Single substitutions in a minibinder against a Legionella NadR/Ttd14 AAA domain-containing protein

The starting design is a helical minibinder of 68 residues that lays its first two helices and the following loop against a NadR/Ttd14 AAA domain-containing protein from Legionella. Every structure here is predicted, and every statement about binding rests on a computed assessment of the interface, not on measurement.

Target sequence, possibly one domain of the protein: MVADLMLCTNFFIFTGGPGSGKTAVLNELNTWGYLTVSEVARSIIQKQQADGGDAIHTGNRKAFRDLMLEQSIADYCKMQSEEKIVFFDRGIPDLYGYSKAFCGEASKEVNEAVGRFRYNKTVFIFPPWPEIYENDDERQQDYQEALQTYYAVKEGYFDCGYVLLEVPKCPIKDRANFIFQMISKNG

Starting binder sequence: MTPEEIAELLIQAFVIAYSISRARGGKQPPEEALEEFVERQSELNPDPEIKRALREAAEELLREIRAQ

Helix 1 of the binder supplies most of the interface. Near its beginning, I6 rests on target V163, L10 on L165, and L9 on T122, M182 and N186. Its middle follows a target helix, with binder Q12 against K185, A13 against F178 and M182, and I16 across F178, Q181, M182 and K185. Further along, binder A17 meets target P168, I20 sits among C170, D174 and F178, and R24 lies on P171 while forming a salt bridge with D174.

From helix 2, binder R40 forms a hydrogen bond to target Y150 and a salt bridge with E166, and binder L44 leans on K154 and E166. In the loop beyond, binder N45 forms a hydrogen bond to the backbone of target L164, and binder P46 touches F158. Each step makes one substitution in the reference, meaning the best design up to that point, which is initially the starting design.

Step 1 introduces N45D, and the variant is expected to be a much weaker binder. The original loop asparagine bonds to the backbone of target L164, in a strand, whereas with aspartate the binder cannot be placed reliably. Aspartate has nearly the same shape but is charged and lacks the amide's hydrogen-bond donor, so shape alone appears insufficient here.

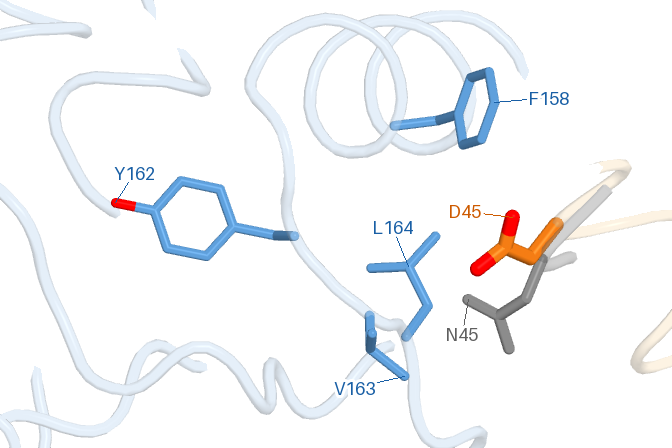
Binder substitution N45D, overlaid on the reference pose near target F158, Y162, V163 and L164, with the old side chain in gray, the new one in orange and target residues in blue. The close-ups each come from a single predicted structure, whose polar contacts are dashed; a bond that most other predictions lack is treated as absent in the text.

Step 2 makes I20M in helix 1, and computed binding goes down sharply. Isoleucine nestles against target C170, D174 and F178, but methionine finds no lasting partner, and the binder shifts its position on the target. Both side chains are hydrophobic, which suggests that the compact, branched shape of isoleucine suits this spot better than a longer, flexible chain.

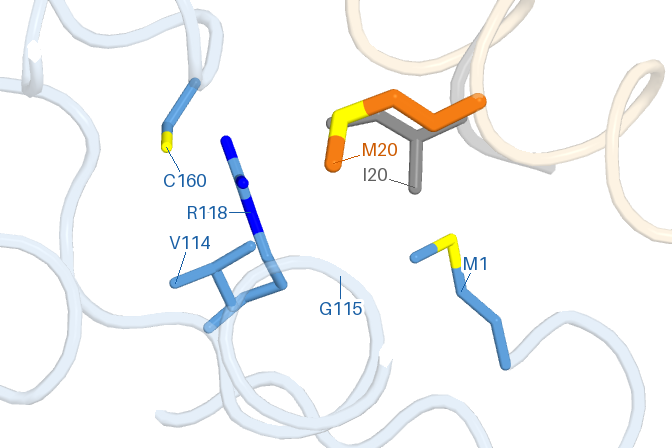
Binder substitution I20M, with the earlier binder overlaid on the new pose and target M1, V114, G115, R118 and C160 drawn.

In step 3, Q12E is predicted to diminish binding greatly. The glutamine in helix 1 lies against target K185, and the glutamate variant has no dependable binding arrangement. A negative charge beside a lysine might seem to offer a salt bridge, but the prediction gives no support for one.

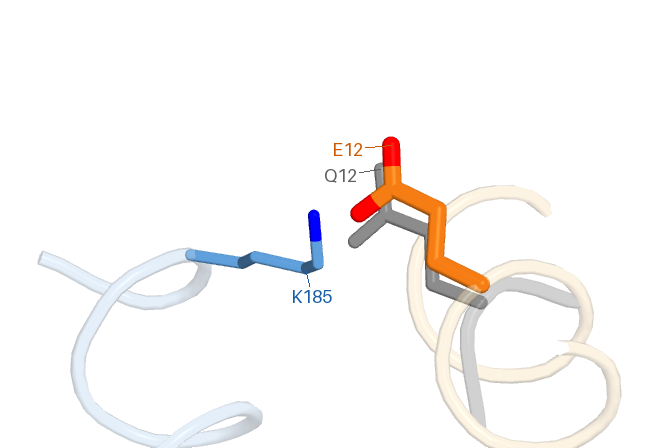
Binder substitution Q12E, overlaid on the reference pose beside target K185.

Step 4 tests N45W, which is far inferior by the score. In place of a complex with a hydrogen bond to the target L164 backbone, the prediction yields only an uncertain placement. A bulky indole probably cannot reproduce the close polar approach that a small amide makes to the strand.

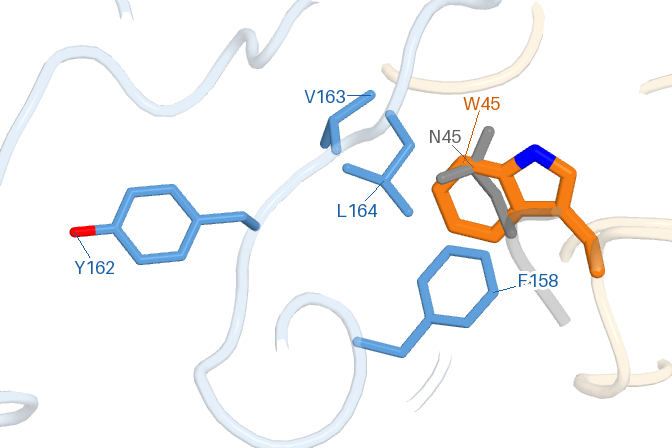
Binder substitution N45W, with target F158, Y162, V163 and L164.

With Q12W, in step 5, the design is predicted to bind much worse. Tryptophan could in principle stack along target K185, the residue that glutamine touches, yet no trustworthy complex emerges. The large ring may be a poor replacement for a slender polar side chain, although there are no reliable new contacts to confirm this.

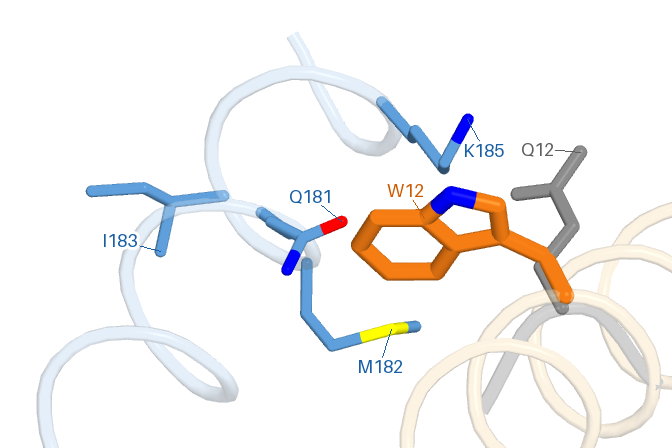
Binder substitution Q12W, overlaid on the reference pose near target Q181, M182, I183 and K185.

Step 6 brings N45V, and computed binding drops steeply. Valine has no side-chain group able to take over the hydrogen bond to target L164, and the position of the binder becomes uncertain. Since valine is small, excess bulk cannot explain all the results at this loop position, and loss of the asparagine amide is the likelier common cause.

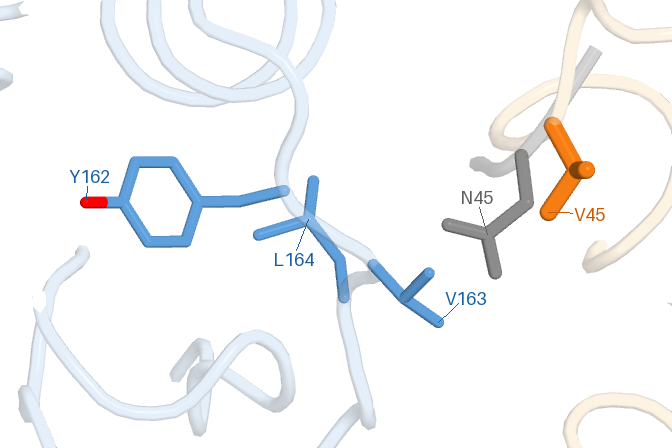
Binder substitution N45V, overlaid on the reference pose near target Y162, V163 and L164.

Step 7 makes K51V in helix 3, which is predicted to boost binding greatly. Neither the lysine nor the valine is in sustained contact with the target, so direct contacts do not explain the result. Elsewhere, binder L44 gains a contact with target L164. One possibility is that valine changes the binder's internal packing and helps seat the end of helix 2. K51V is carried forward, and this variant becomes the reference.

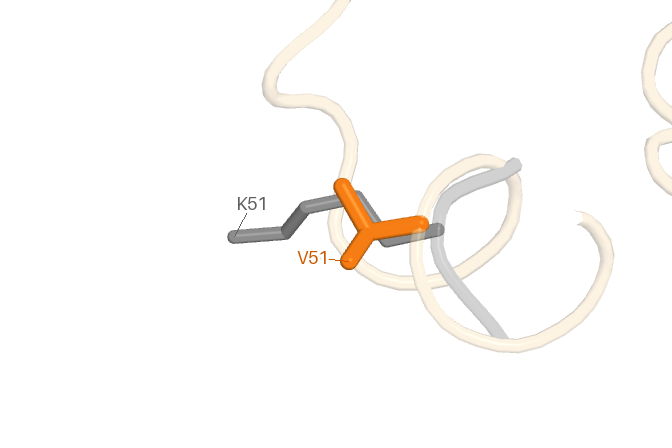
Binder substitution K51V, with no target residue near enough to be drawn.

Step 8 applies Q12E to the new reference, and the result is expected to be a far weaker binder. Glutamine still lies along target K185 in the reference, and glutamate again leaves the complex poorly defined. Whatever K51V contributes, it does not compensate for this exchange of an amide for a carboxylate.

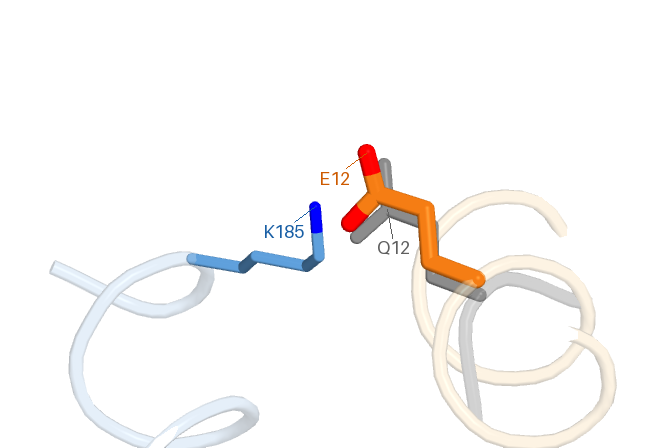
Binder substitution Q12E in the K51V background, overlaid on the reference pose beside target K185.

In step 9, N45Q sends computed binding down by a wide margin. In the reference, asparagine touches target V163 as well as bonding to the L164 backbone, whereas glutamine only grazes L164. Binder L10 also loses target L165, and binder L44 loses L164, although binder M1 picks up a contact with target K121. Glutamine keeps the amide but adds a methylene, so the site seems to need the reach of asparagine as well as its chemistry.

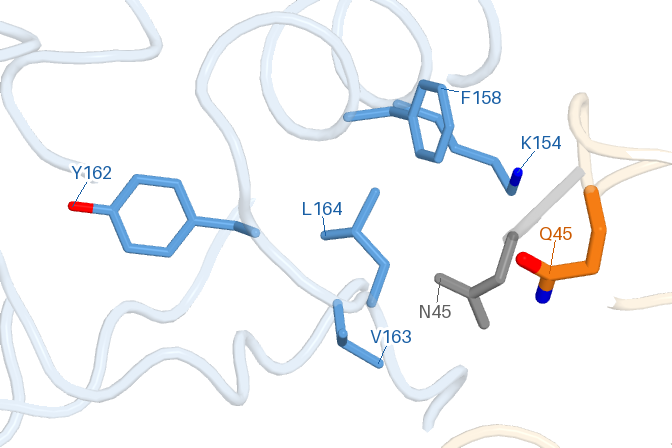
Binder substitution N45Q, with target K154, F158, Y162, V163 and L164.

Step 10 introduces Q12Y, and the variant is markedly inferior by the score. Tyrosine retains the contact with target K185 and extends to Q181 and M182, while binder L44 loses its contact with target L164. The ring may settle against the target helix at the expense of the fit elsewhere. A broader local footprint evidently need not improve the predicted interface as a whole.

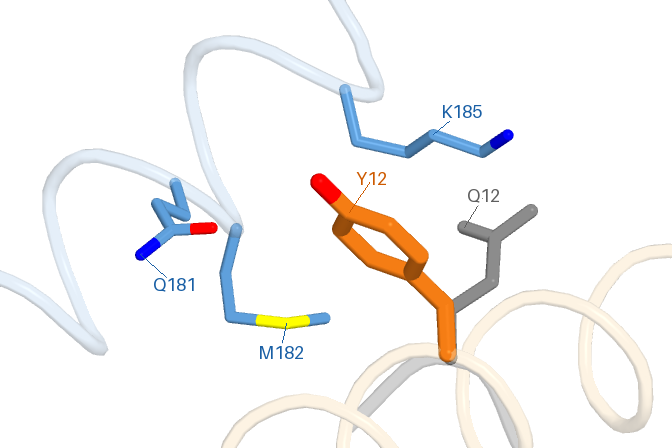
Binder substitution Q12Y, with target Q181, M182 and K185.

Step 11 tests I16V, which leaves computed binding about the same. In the current reference, this helix 1 isoleucine rests on target F178 and Q181. Valine keeps both and also touches M182. The smaller branched side chain apparently covers the surface adequately, but it brings no clear advantage, and the reference retains isoleucine.

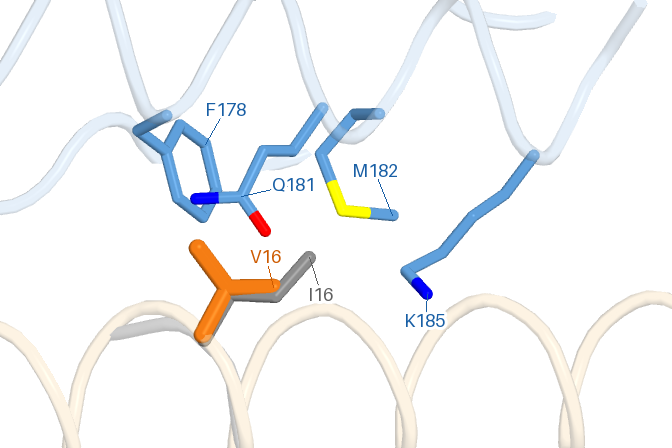
Binder substitution I16V, with target F178, Q181, M182 and K185.

With I16F, in step 12, the design is predicted to bind about as well as the reference. Phenylalanine preserves the contacts with target F178 and Q181 and adds N177. Together with the valine result, this suggests a position with room for hydrophobic side chains of quite different sizes. The substitution is not carried forward.

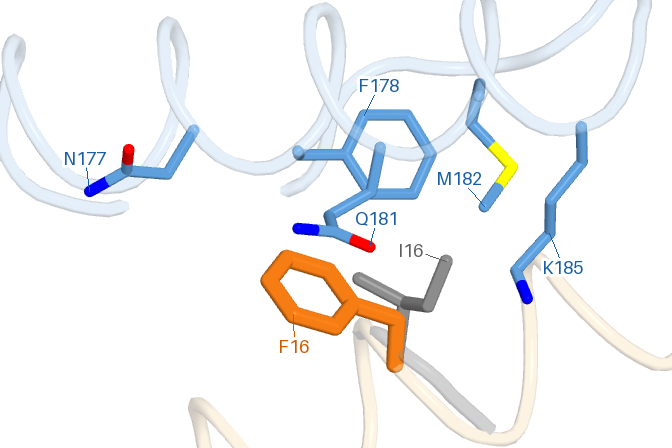
Binder substitution I16F, with target N177, F178, Q181, M182 and K185.

Step 13 makes Q12M and is predicted to diminish binding substantially. Methionine lies against target K185 as glutamine does, but binder L44 no longer rests on target E166. These modest contact changes do not readily account for so large a loss. With acidic, aromatic and now flexible nonpolar replacements all faring badly, the neutral polar amide of glutamine may be what matters.

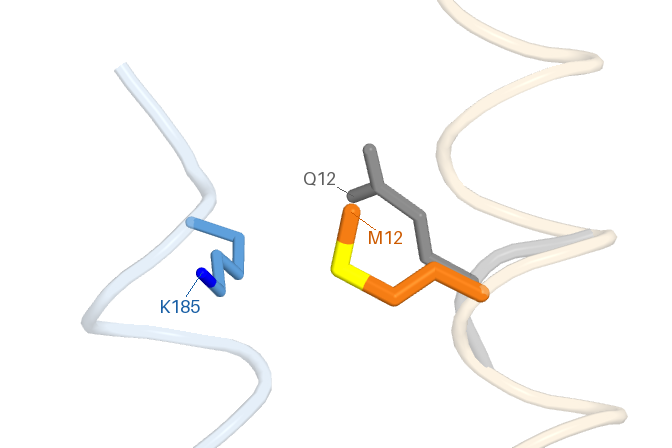
Binder substitution Q12M, beside target K185.

In step 14, Q41M in helix 2 gives a design predicted to bind far worse. The glutamine only brushes target L164 and E166, yet with methionine the binder has no reliable placement. Such light contact offers little explanation, though the amide might support the local structure or suit the polar surroundings of target E166.

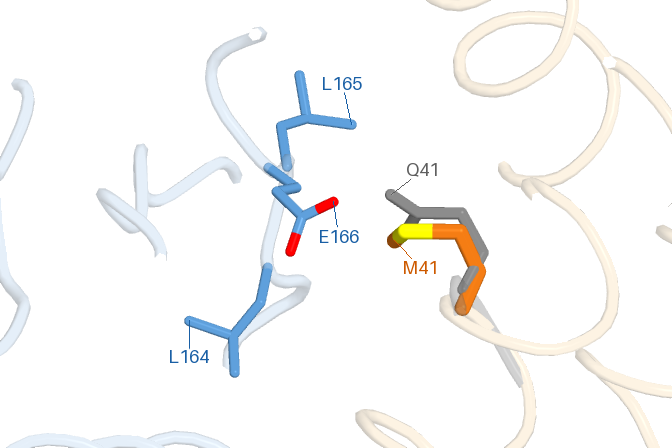
Binder substitution Q41M, overlaid on the reference pose near target L164, L165 and E166.

Step 15 introduces L44K, and computed binding falls heavily. In the reference, this helix 2 leucine fits among target I125, K154, L164 and E166, while the lysine variant gives no credible complex. Lysine could conceivably pair with E166, but it would also put a positive charge near K154 and two hydrophobic side chains. The site probably favors a nonpolar occupant despite its charged neighbors.

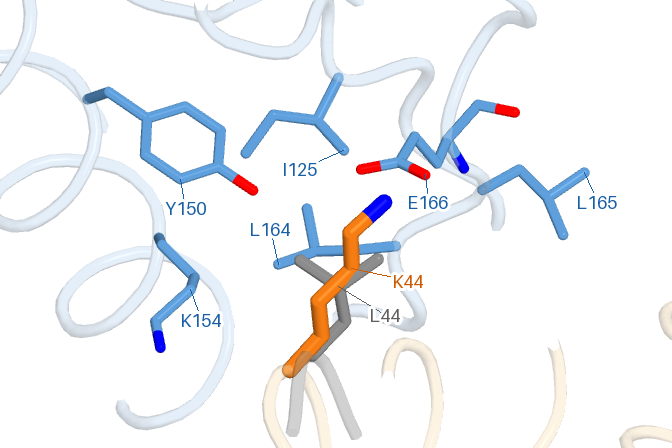
Binder substitution L44K, overlaid on the reference pose near target I125, Y150, K154, L164, L165 and E166.

Step 16 tests I6M, yielding what is expected to be a much weaker binder. Isoleucine, early in helix 1, rests on the target strand at V163, and methionine leaves the docking uncertain. As at binder position 20, a branched and relatively rigid side chain seems to supply a fit that hydrophobicity alone does not.

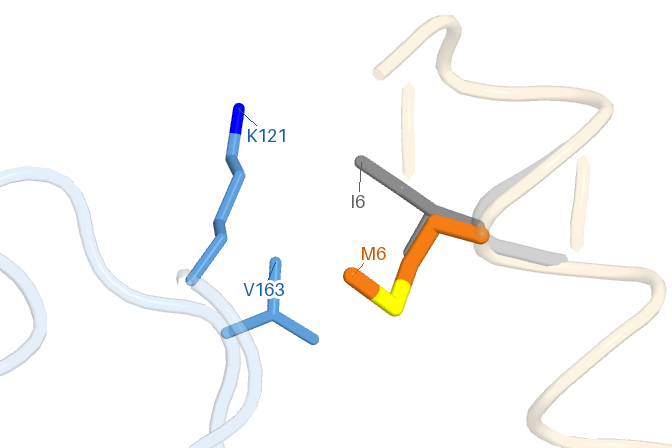
Binder substitution I6M, overlaid on the reference pose near target K121 and V163.

Step 17 makes R24N in helix 1, and the variant is superior by the score. Arginine lies on target P171 and forms a salt bridge with D174, whereas asparagine gives up both interactions for a hydrogen bond to D174. The shorter side chain may engage the aspartate with less loss of conformational freedom, although one replacement cannot establish the reason. R24N joins K51V in the reference.

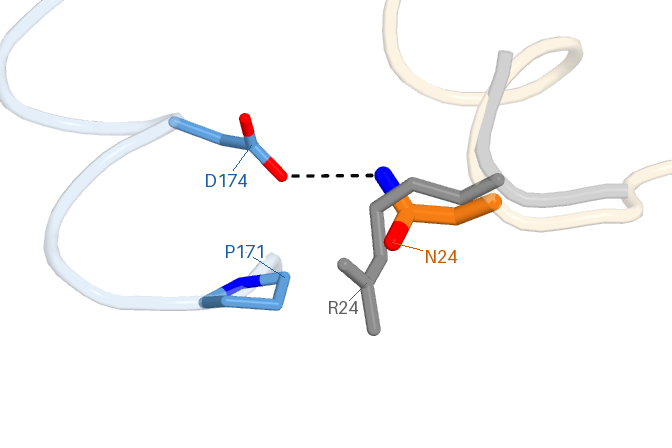
Binder substitution R24N, with target P171 and D174.

The best design overall is R24N/K51V. It is predicted to bind far better than the starting design, and its interface is modelled with confidence.

Final binder sequence: MTPEEIAELLIQAFVIAYSISRANGGKQPPEEALEEFVERQSELNPDPEIVRALREAAEELLREIRAQ

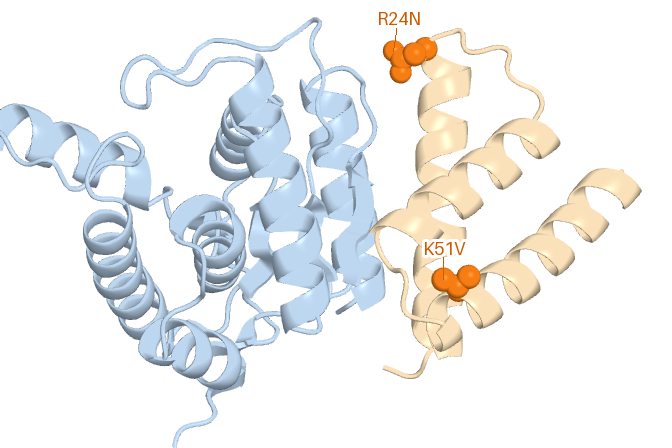
The whole final complex, with the target in pale blue, the binder in pale orange and the side chains changed by R24N/K51V as orange spheres.

Against this target, the predictions favor a largely hydrophobic face on helix 1, with binder I6, L9, L10, A13, I16, A17 and I20 covering target V163, L165, P168, C170, F178 and M182. Isoleucine is strongly preferred to methionine at binder positions 6 and 20, whereas position 16 accepts valine, isoleucine or phenylalanine about equally. On helix 2, leucine is favored over lysine at position 44, among target I125, K154, L164 and E166. Binder R40 and P46 keep their contacts in the final design but, like L9, L10, A13 and A17, are never varied, so their requirements remain untested.

At the polar interface positions that are varied, the predictions favor neutral amides: binder Q12 beside target K185, N24 bonding to D174, Q41 near L164 and E166, and N45 bonding to the L164 backbone. Away from the interface, they favor valine over lysine at binder position 51. They argue against changing the length or chemistry of binder N45, replacing Q12 with an acidic, aromatic or nonpolar residue, putting methionine at position 41, or adding a charge merely because an opposite charge lies nearby on the target.